Nanobody mutations against Providencia excisionase

The target is excisionase from Providencia: MTLDNAYMTTKDVCEHLRISSRTLDRRRKRAVLPFPEPDCSYQGSENRWFKYKVLEWQTKDSELSKASRK

The starting nanobody, numbered sequentially along the chain, is: QVQLQESGGGLVQAGGSLRLSCAASGSISSFNPMGWYRQAPGKQRELLASILSDGTTVYADSVKDRFTISRDNAKNTVYLQINSLKPEDTAVYYCNSFVVYTAGSYADYWGQGTQVTVSS

Folding the sequences together gives this model.
Amino acid sequence: MTLDNAYMTTKDVCEHLRISSRTLDRRRKRAVLPFPEPDCSYQGSENRWFKYKVLEWQTKDSELSKASRK
Amino acid sequence: QVQLQESGGGLVQAGGSLRLSCAASGSISSFNPMGWYRQAPGKQRELLASILSDGTTVYADSVKDRFTISRDNAKNTVYLQINSLKPEDTAVYYCNSFVVYTAGSYADYWGQGTQVTVSS
Repeated sequence: MTLDNAYMTTKDVCEHLRISSRTLDRRRKRAVLPFPEPDCSYQGSENRWFKYKVLEWQTKDSELSKASRK
Repeated sequence: QVQLQESGGGLVQAGGSLRLSCAASGSISSFNPMGWYRQAPGKQRELLASILSDGTTVYADSVKDRFTISRDNAKNTVYLQINSLKPEDTAVYYCNSFVVYTAGSYADYWGQGTQVTVSS
């Protein structure tokens, strides 16, 4: 059985992207290509994002960053 | 302006395969990344796979053992091979391309979608 981890917590996102939670917060509030809003929240639980949305954002952010470096 | 045209959808029996194609055209020639999404009735549109011009791929965990994305950079065309189809794969499949014009200037372009229907 392959575990299909459909969600990432804030900790998972920060570890995956190798950034601090403060940096993640800045990415979420960024005007240009903001990090996506959480997909799922329960009372008393952490924010969660579908893994594919995190990966989608990551690839687009990489391309946008290349244009900024010119 | 940019146009994306999907093809290759249709009705197929469970266990079957389809190959979807999407050709990008327009006055802009920088289509990167390109990807495939789907949306079933009453569900959110979800990313299936994305591919960069250098061949780097990203897959949703739920499909990575059955779906394969590829691209032909000369034709600005992206493909999705979808194997071992299940009724739960029934959805409208959309092609997407991301285009960065300058720092801070970007757009996503979407095709009209192609229906895939999997019968049991």

Every structure and every effect on binding described here comes from computation rather than experiment.

Mutant 1. Together, V58->S, F98->D and A103->W weaken predicted binding to the target. In the starting nanobody, V58 in CDR2 rests against target L55, while in CDR3 F98 lies across target K60 and E63, and A103 meets target S68. The mutant cannot be placed on the target with confidence. Losing two hydrophobic contacts and adding a bulky ring could each hurt, so the starting design remains the current lead.

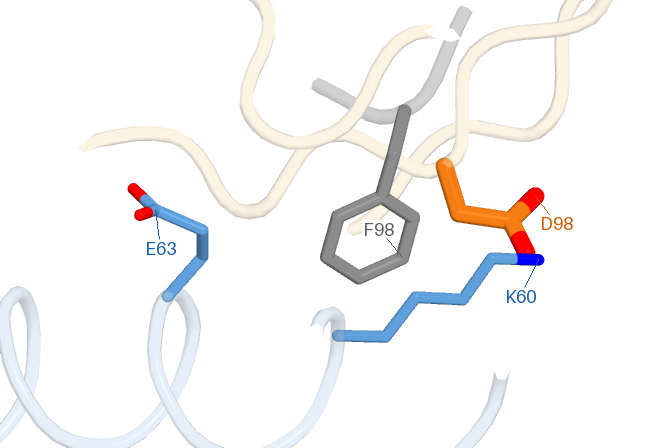
F98->D is overlaid on the earlier pose beside target K60 and E63, with the old side chain gray, the new one orange and target residues blue. Throughout, dashed lines are the polar contacts of just the one model drawn; the description keeps to bonds found in a majority of the models.

Mutant 2. F98->R alone makes for a worse predicted binder, with no reliable binding geometry. Although target K60 and E63 are charged, their hydrocarbon stems offer a surface for a phenyl ring. Arginine could in principle pair with the glutamate, but it probably gives up that packing and brings positive charge near the lysine.

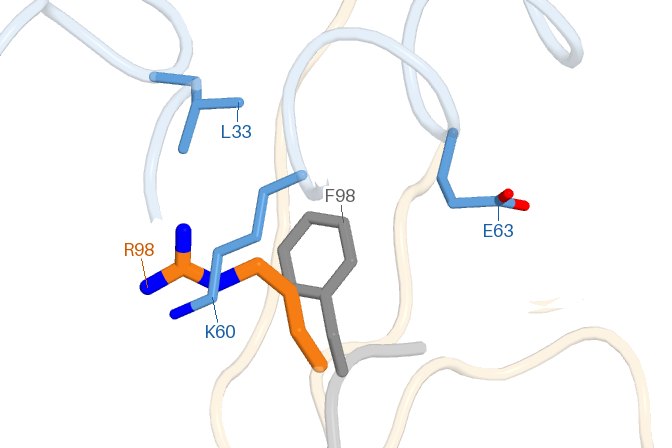
F98->R is superimposed on the earlier pose, with target L33, K60 and E63.

Mutant 3. The prediction places L52->F, F98->Y and G104->Y, made together, below the current lead. Binder L52 only grazes target E63, and binder G104 hardly reaches target V32 and L64. Larger rings might have extended these contacts, but no convincing complex emerges, and their effect cannot be separated from that of the new hydroxyl at position 98.

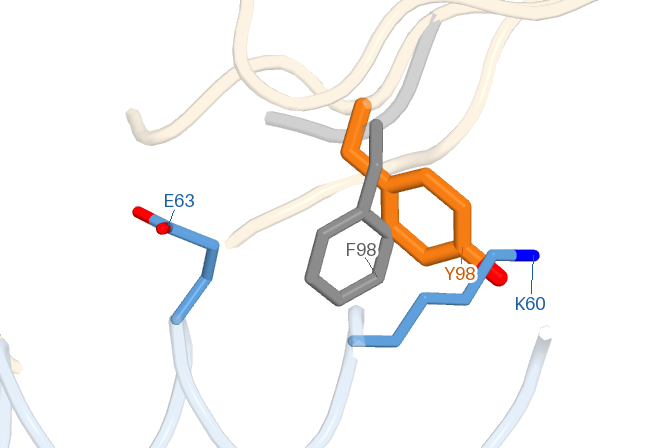
F98->Y is laid onto the earlier pose next to target K60 and E63.

Mutant 4. Y106->R is predicted to weaken binding. This CDR3 tyrosine nestles against V32 and L33 in a target loop and hydrogen bonds to the backbone of L33. Where the arginine would sit is uncertain, but a flexible, charged side chain is probably a poor substitute for a ring on this hydrophobic patch.

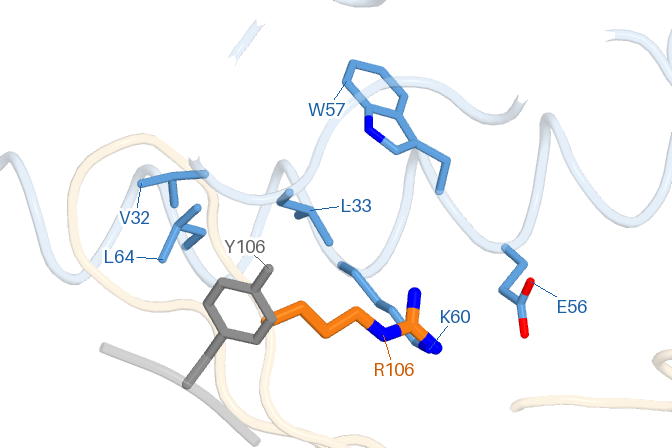
Y106->R is overlaid on the earlier pose among target residues including V32, L33, K60 and L64.

Mutant 5. Against the target, G104->D makes for an essentially unchanged binder in the prediction. The glycine lightly brushes target V32 and L64, and the aspartate brushes only V32. This edge of CDR3 seems to accept an acid without gaining anything from it, and the mutation is not carried forward.

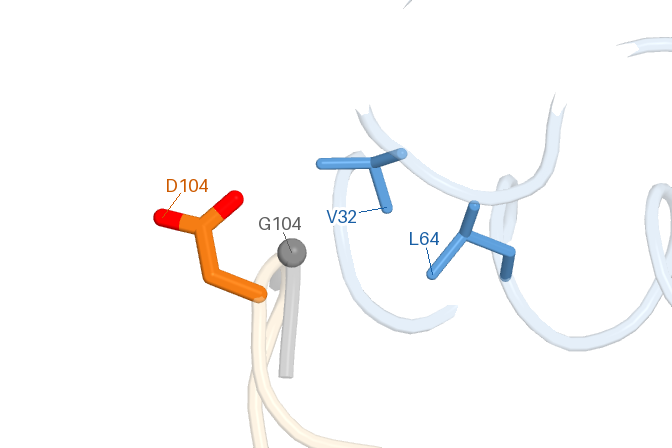
G104->D is shown with target V32 and L64.

Mutant 6. The calculation puts S50->R above the current lead. The CDR2 serine scarcely reaches target T59, whereas arginine hydrogen bonds to it and lies against target K60. Nearby, binder S53 gains backbone and side-chain hydrogen bonds to target E63, while binder N32 loses its bond to that residue. The longer reach and rearranged bonds apparently outweigh having two positive charges close together. This mutant becomes the current lead.

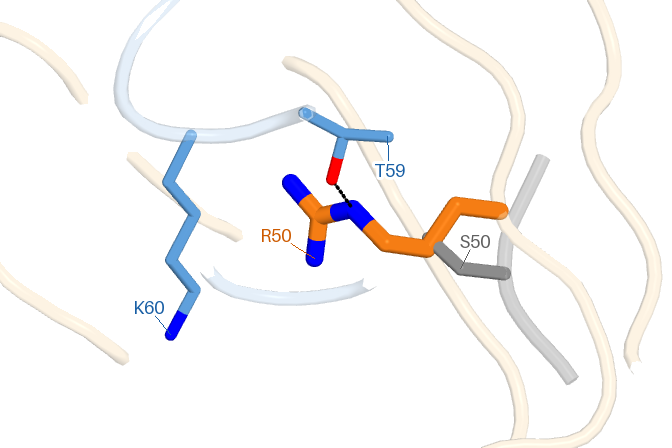
S50->R is shown beside target T59 and K60.

Mutant 7. Combining S53->D, Y59->N and F98->P greatly weakens predicted binding. Binder S53 hydrogen bonds to target E63, which an aspartate would be expected to repel. Proline removes the ring at binder position 98 and constrains the backbone, while binder Y59 has only a marginal contact with target L55 to lose. Without a dependable model of the complex, these remain possible explanations.

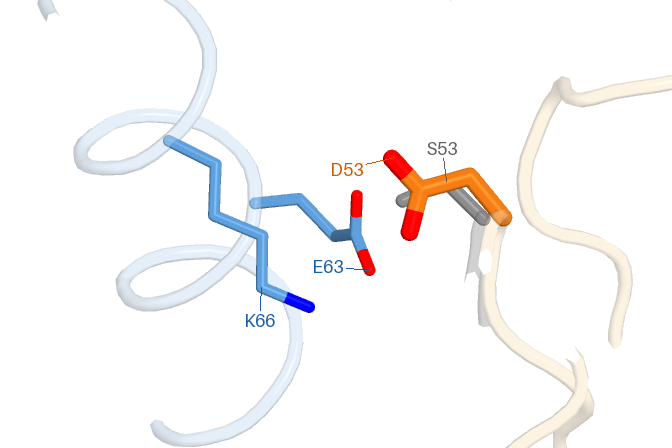
S53->D is superimposed on the earlier pose near target E63 and K66.

Mutant 8. L52->V, S53->R and V58->S make for a worse predicted binder. In the current lead, these CDR2 residues follow a target helix: L52 touches target T59, S53 bonds to target E63, and V58 covers target L55 and T59. The mutant has no trustworthy placement. Trimming two hydrophobic side chains and replacing a compact hydrogen-bond donor with a long one may all loosen the fit.

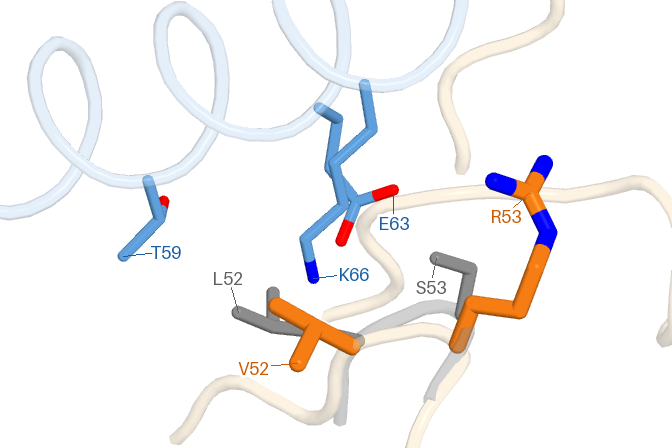
S53->R and L52->V are laid onto the earlier pose with target T59, E63 and K66.

Mutant 9. Modelling places F98->E far below the current lead and leaves its orientation on the target unresolved. Glutamate might pair with target K60, but it would also sit near target E63 and cannot reproduce the flat face of a ring. Since arginine also does poorly here, lost nonpolar packing is the simplest common explanation.

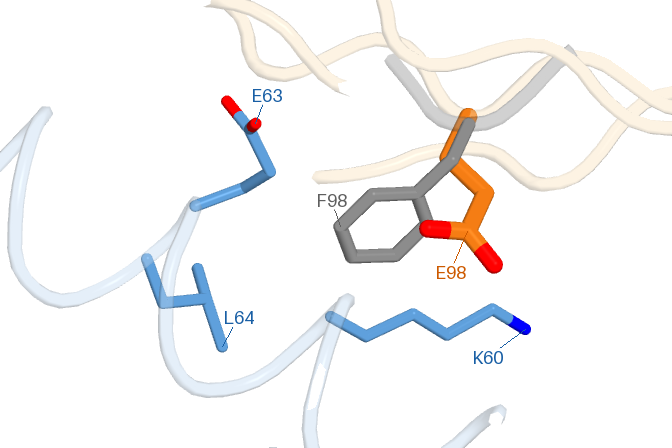
F98->E is overlaid on the earlier pose with target K60, E63 and L64.

Mutant 10. R50->W, F98->E and Y106->W together sharply weaken computed binding. They replace the binder side chains that hydrogen bond to target T59 and the backbone of target L33, along with the ring over target K60 and E63. No new contacts can be assigned reliably. F98->E is very damaging by itself, so we learn little about either tryptophan.

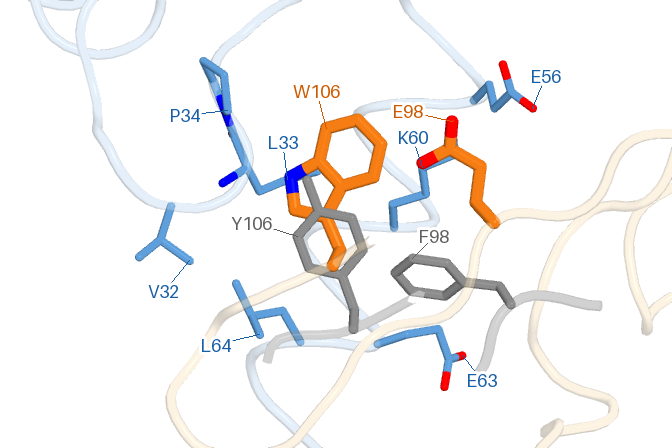
Y106->W and F98->E are shown among target residues including V32, L33, K60 and E63.

Mutant 11. On its own, F98->D makes for a worse binder in the calculation, again without a well-defined complex. Aspartate is short and costly to remove from water, so it is unlikely to cover the stems of target K60 and E63 as phenylalanine does. The contacts do not explain why the penalty is smaller than for glutamate.

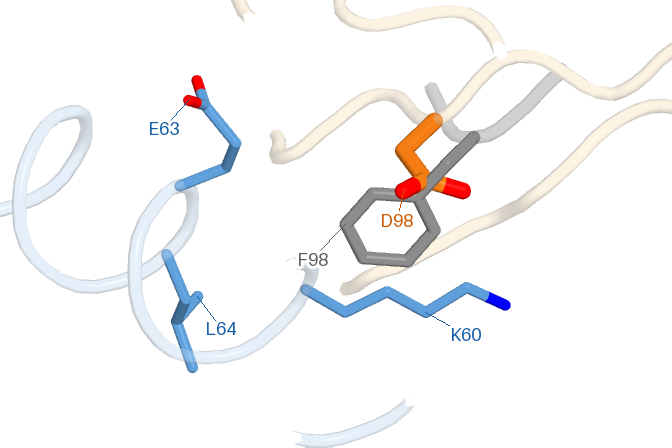
F98->D is shown with target K60, E63 and L64.

Mutant 12. The prediction ranks L52->F below the current lead. Binder L52 sits against target T59, and phenylalanine preserves its hydrophobic character while changing its size and shape. The rigid ring may fit less comfortably along the helix, although the mutant's placement is too uncertain to identify a clash.

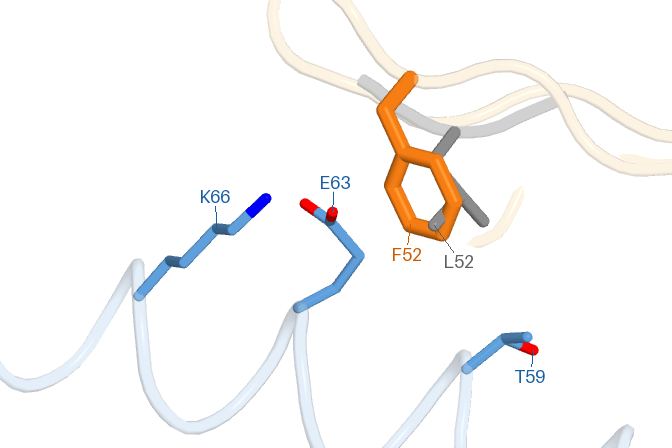
L52->F appears alongside target T59, E63 and K66.

Mutant 13. P33->I, R50->S and F98->L are predicted to weaken binding severely. In the current lead, P33 in CDR1 contacts target E63. Reverting binder R50 gives up an established gain at target T59, and leucine at binder position 98 retains hydrophobicity but loses the ring. No credible complex results, and the effect of the isoleucine is hidden among the other changes.

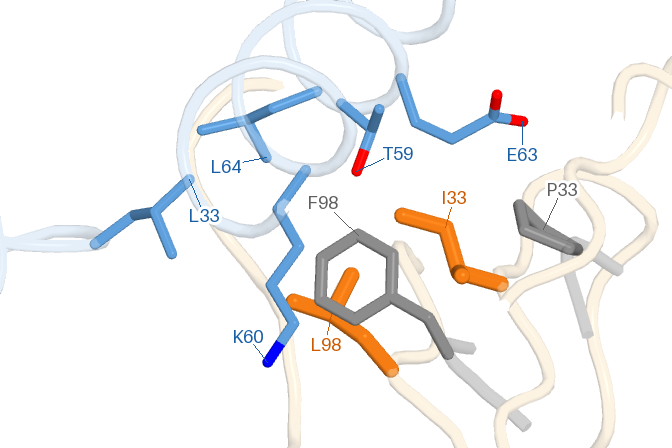
P33->I and F98->L are shown with target L33, T59, K60, E63 and L64.

Mutant 14. R50->S, F98->L and G104->V make for a much worse predicted binder. We cannot tell whether valine improves on the glycine's glancing contact with target V32 and L64, because the binding geometry is unresolved. The two mutations shared with mutant 13 are the natural suspects, though neither mutant isolates the leucine.

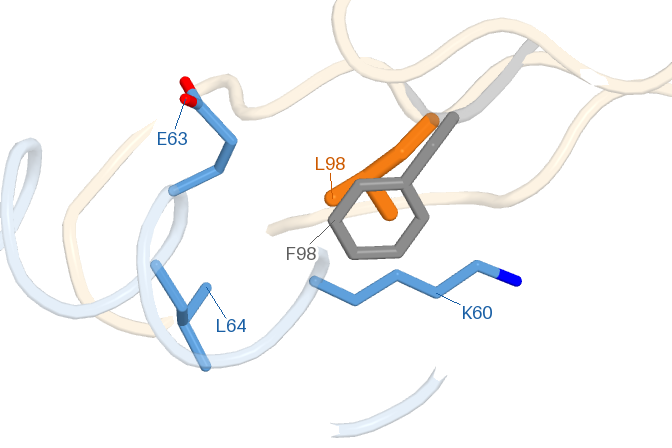
F98->L is shown beside target K60, E63 and L64.

Mutant 15. Modelling puts G104->R above the current lead. Arginine makes real packing contact with target V32, which glycine only skims, probably helped by the long hydrocarbon stem that aspartate lacks. Elsewhere, binder S53 gains a hydrogen bond to target K66, and binder Y106 loses its bond to the backbone of target L33. This becomes the current lead, carrying R50 and R104.

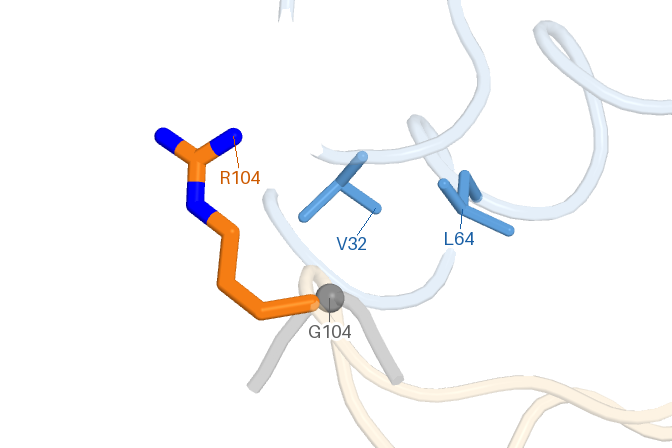
G104->R appears with target V32 and L64.

Mutant 16. P33->V, L52->F and R104->S greatly weaken predicted binding. Binder V33 reaches target T59 as well as E63, F52 still meets target T59, and S104 still meets target V32. The nanobody shifts, bringing its F31 onto target K66 and A67 and its V100 onto A67. In exchange, binder S53 loses its backbone hydrogen bond to target E63 and its bond to K66, and binder E46 leaves target Y52. These trades do not obviously explain so large a drop, but L52->F is unfavorable alone and may contribute.

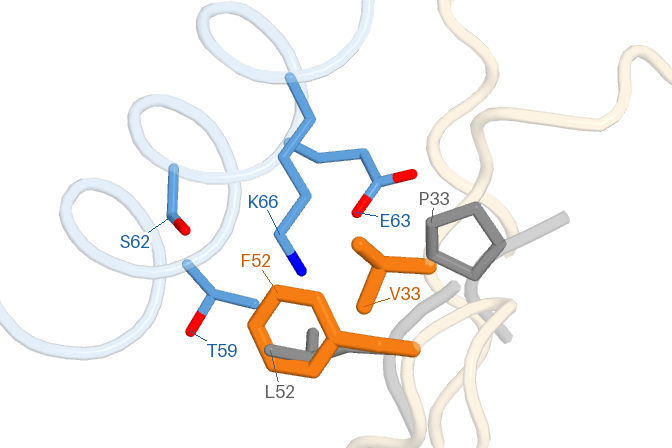
L52->F and P33->V are shown with target T59, S62, E63 and K66.

Mutant 17. P33->V, Y59->L and R104->S make for a better predicted binder. Binder V33 again spans target T59 and E63, and S104 stays against target V32, while binder L59 makes no consistent contact. The nanobody shifts so that its F31 meets target K66 and A67 and its N32 backbone hydrogen bonds to target E63. It gives up packing from E46 to target Y52 and from L47 to target E56, plus the S53 bond to target K66. Only binder positions 52 and 59 differ from mutant 16, so keeping L52, introducing L59, or both must account for the contrast. All three mutations join R50 in the current lead.

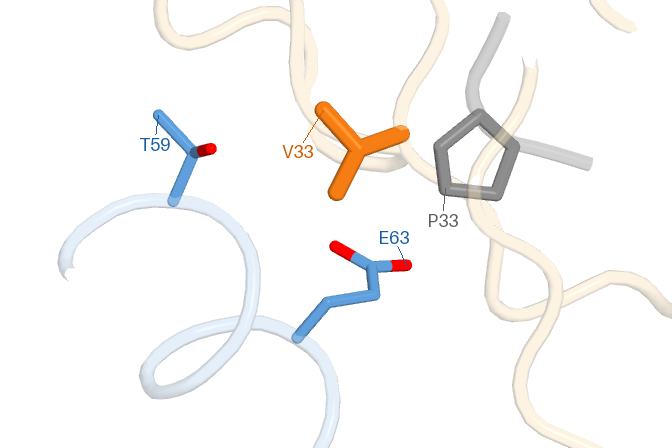
P33->V is shown next to target T59 and E63.

Mutant 18. The calculation places V33->N, F98->Y and A103->E far below the current lead. Binder N33 keeps contact with target E63 but loses T59. Binder Y98 lies over target K60 and E63 and hydrogen bonds to the K60 backbone, and E103 still touches target S68. Some contacts appear elsewhere, including a backbone hydrogen bond from binder R45 to target Y52. However, binder F31 leaves target K66 and A67, and the N32 backbone bond to target E63 disappears. The loosening of CDR1 plausibly outweighs the gains.

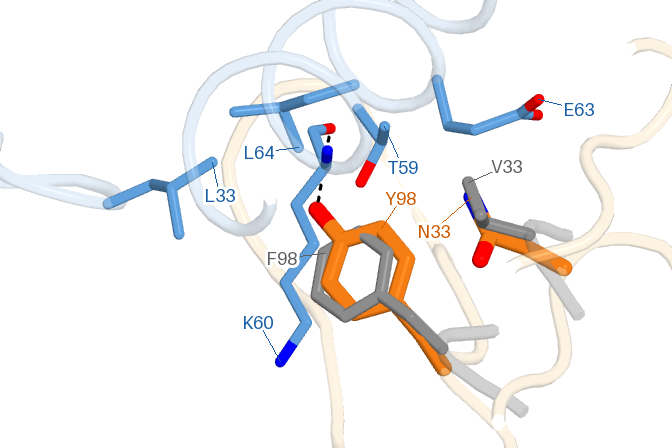
F98->Y and V33->N appear with target L33, T59, K60, E63 and L64.

Mutant 19. F31->G, R50->S and A103->S weaken modelled binding. Glycine loses the ring's contacts with target K66, A67 and K70, and serine at binder position 50 loses the packing against target E56 and T59 and the hydrogen bond to T59. The binder's N32 backbone bond to target E63 also goes. Binder S103 now touches target A67 as well as S68, and framework residues Q44 and E46 engage target Y52, but these additions apparently cannot replace two large side chains.

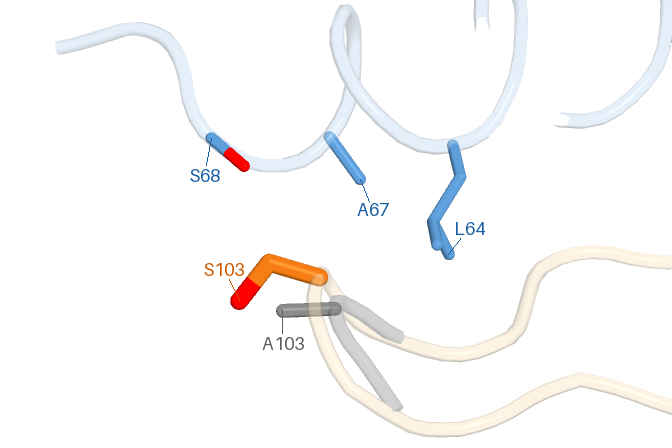
A103->S is shown with target L64, A67 and S68.

The best design overall is mutant 17, which carries P33->V, S50->R, Y59->L and G104->S relative to the start. It is predicted to bind far better than the starting nanobody, with moderate confidence in the modelled interface.

Its sequence is: QVQLQESGGGLVQAGGSLRLSCAASGSISSFNVMGWYRQAPGKQRELLARILSDGTTVLADSVKDRFTISRDNAKNTVYLQINSLKPEDTAVYYCNSFVVYTASSYADYWGQGTQVTVSS

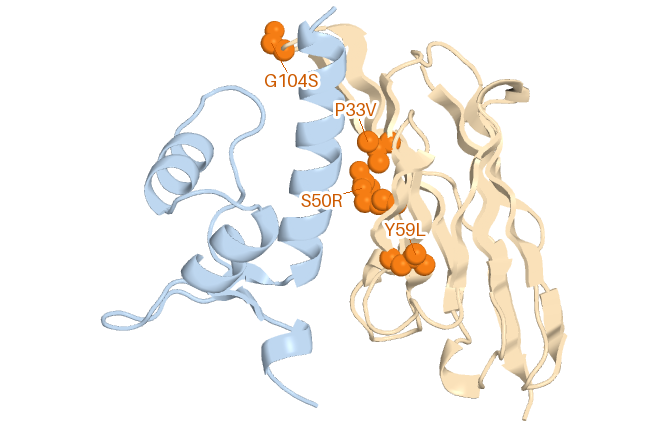
The whole final complex has the target in pale blue and the binder in pale orange, with side chains that differ from the start as orange spheres.

The predictions favor a binder that follows the target's helical surface from K51 to S68, covering the nonpolar parts of its side chains while pairing with their polar ends. At the center, target T59 takes a hydrogen bond from the long binder R50 and is surrounded by aliphatic V33, L52 and V58. Target E63 takes hydrogen bonds from the small binder S53 and the N32 backbone, with V33 and V100 packed alongside. Binder F98 supplies a nonpolar ring against target K60.

Around that center, the favored design sets aromatic F31 against target K66, A67 and K70, and uses Y106 and Y37 for both packing and hydrogen bonding at target L33 and E56, respectively. Its acidic D54, D61 and D108 form salt bridges with target K66, K51 and K60, in that order. Binder position 104 is more permissive: either arginine or serine can contact target V32, though only arginine shows a predicted gain in isolation.

The predictions argue against charge of either sign at binder position 98, arginine at 106 and phenylalanine at 52, and they prefer arginine to serine at 50. Stripping the ring from binder F31, making V33 or V58 polar, charging S53, and replacing F98 with tyrosine, leucine or proline also look unfavorable, though only on the evidence of combined mutations. On this highly charged surface, the predictions favor keeping a well-fitted hydrophobic side chain over trading it for a possible salt bridge.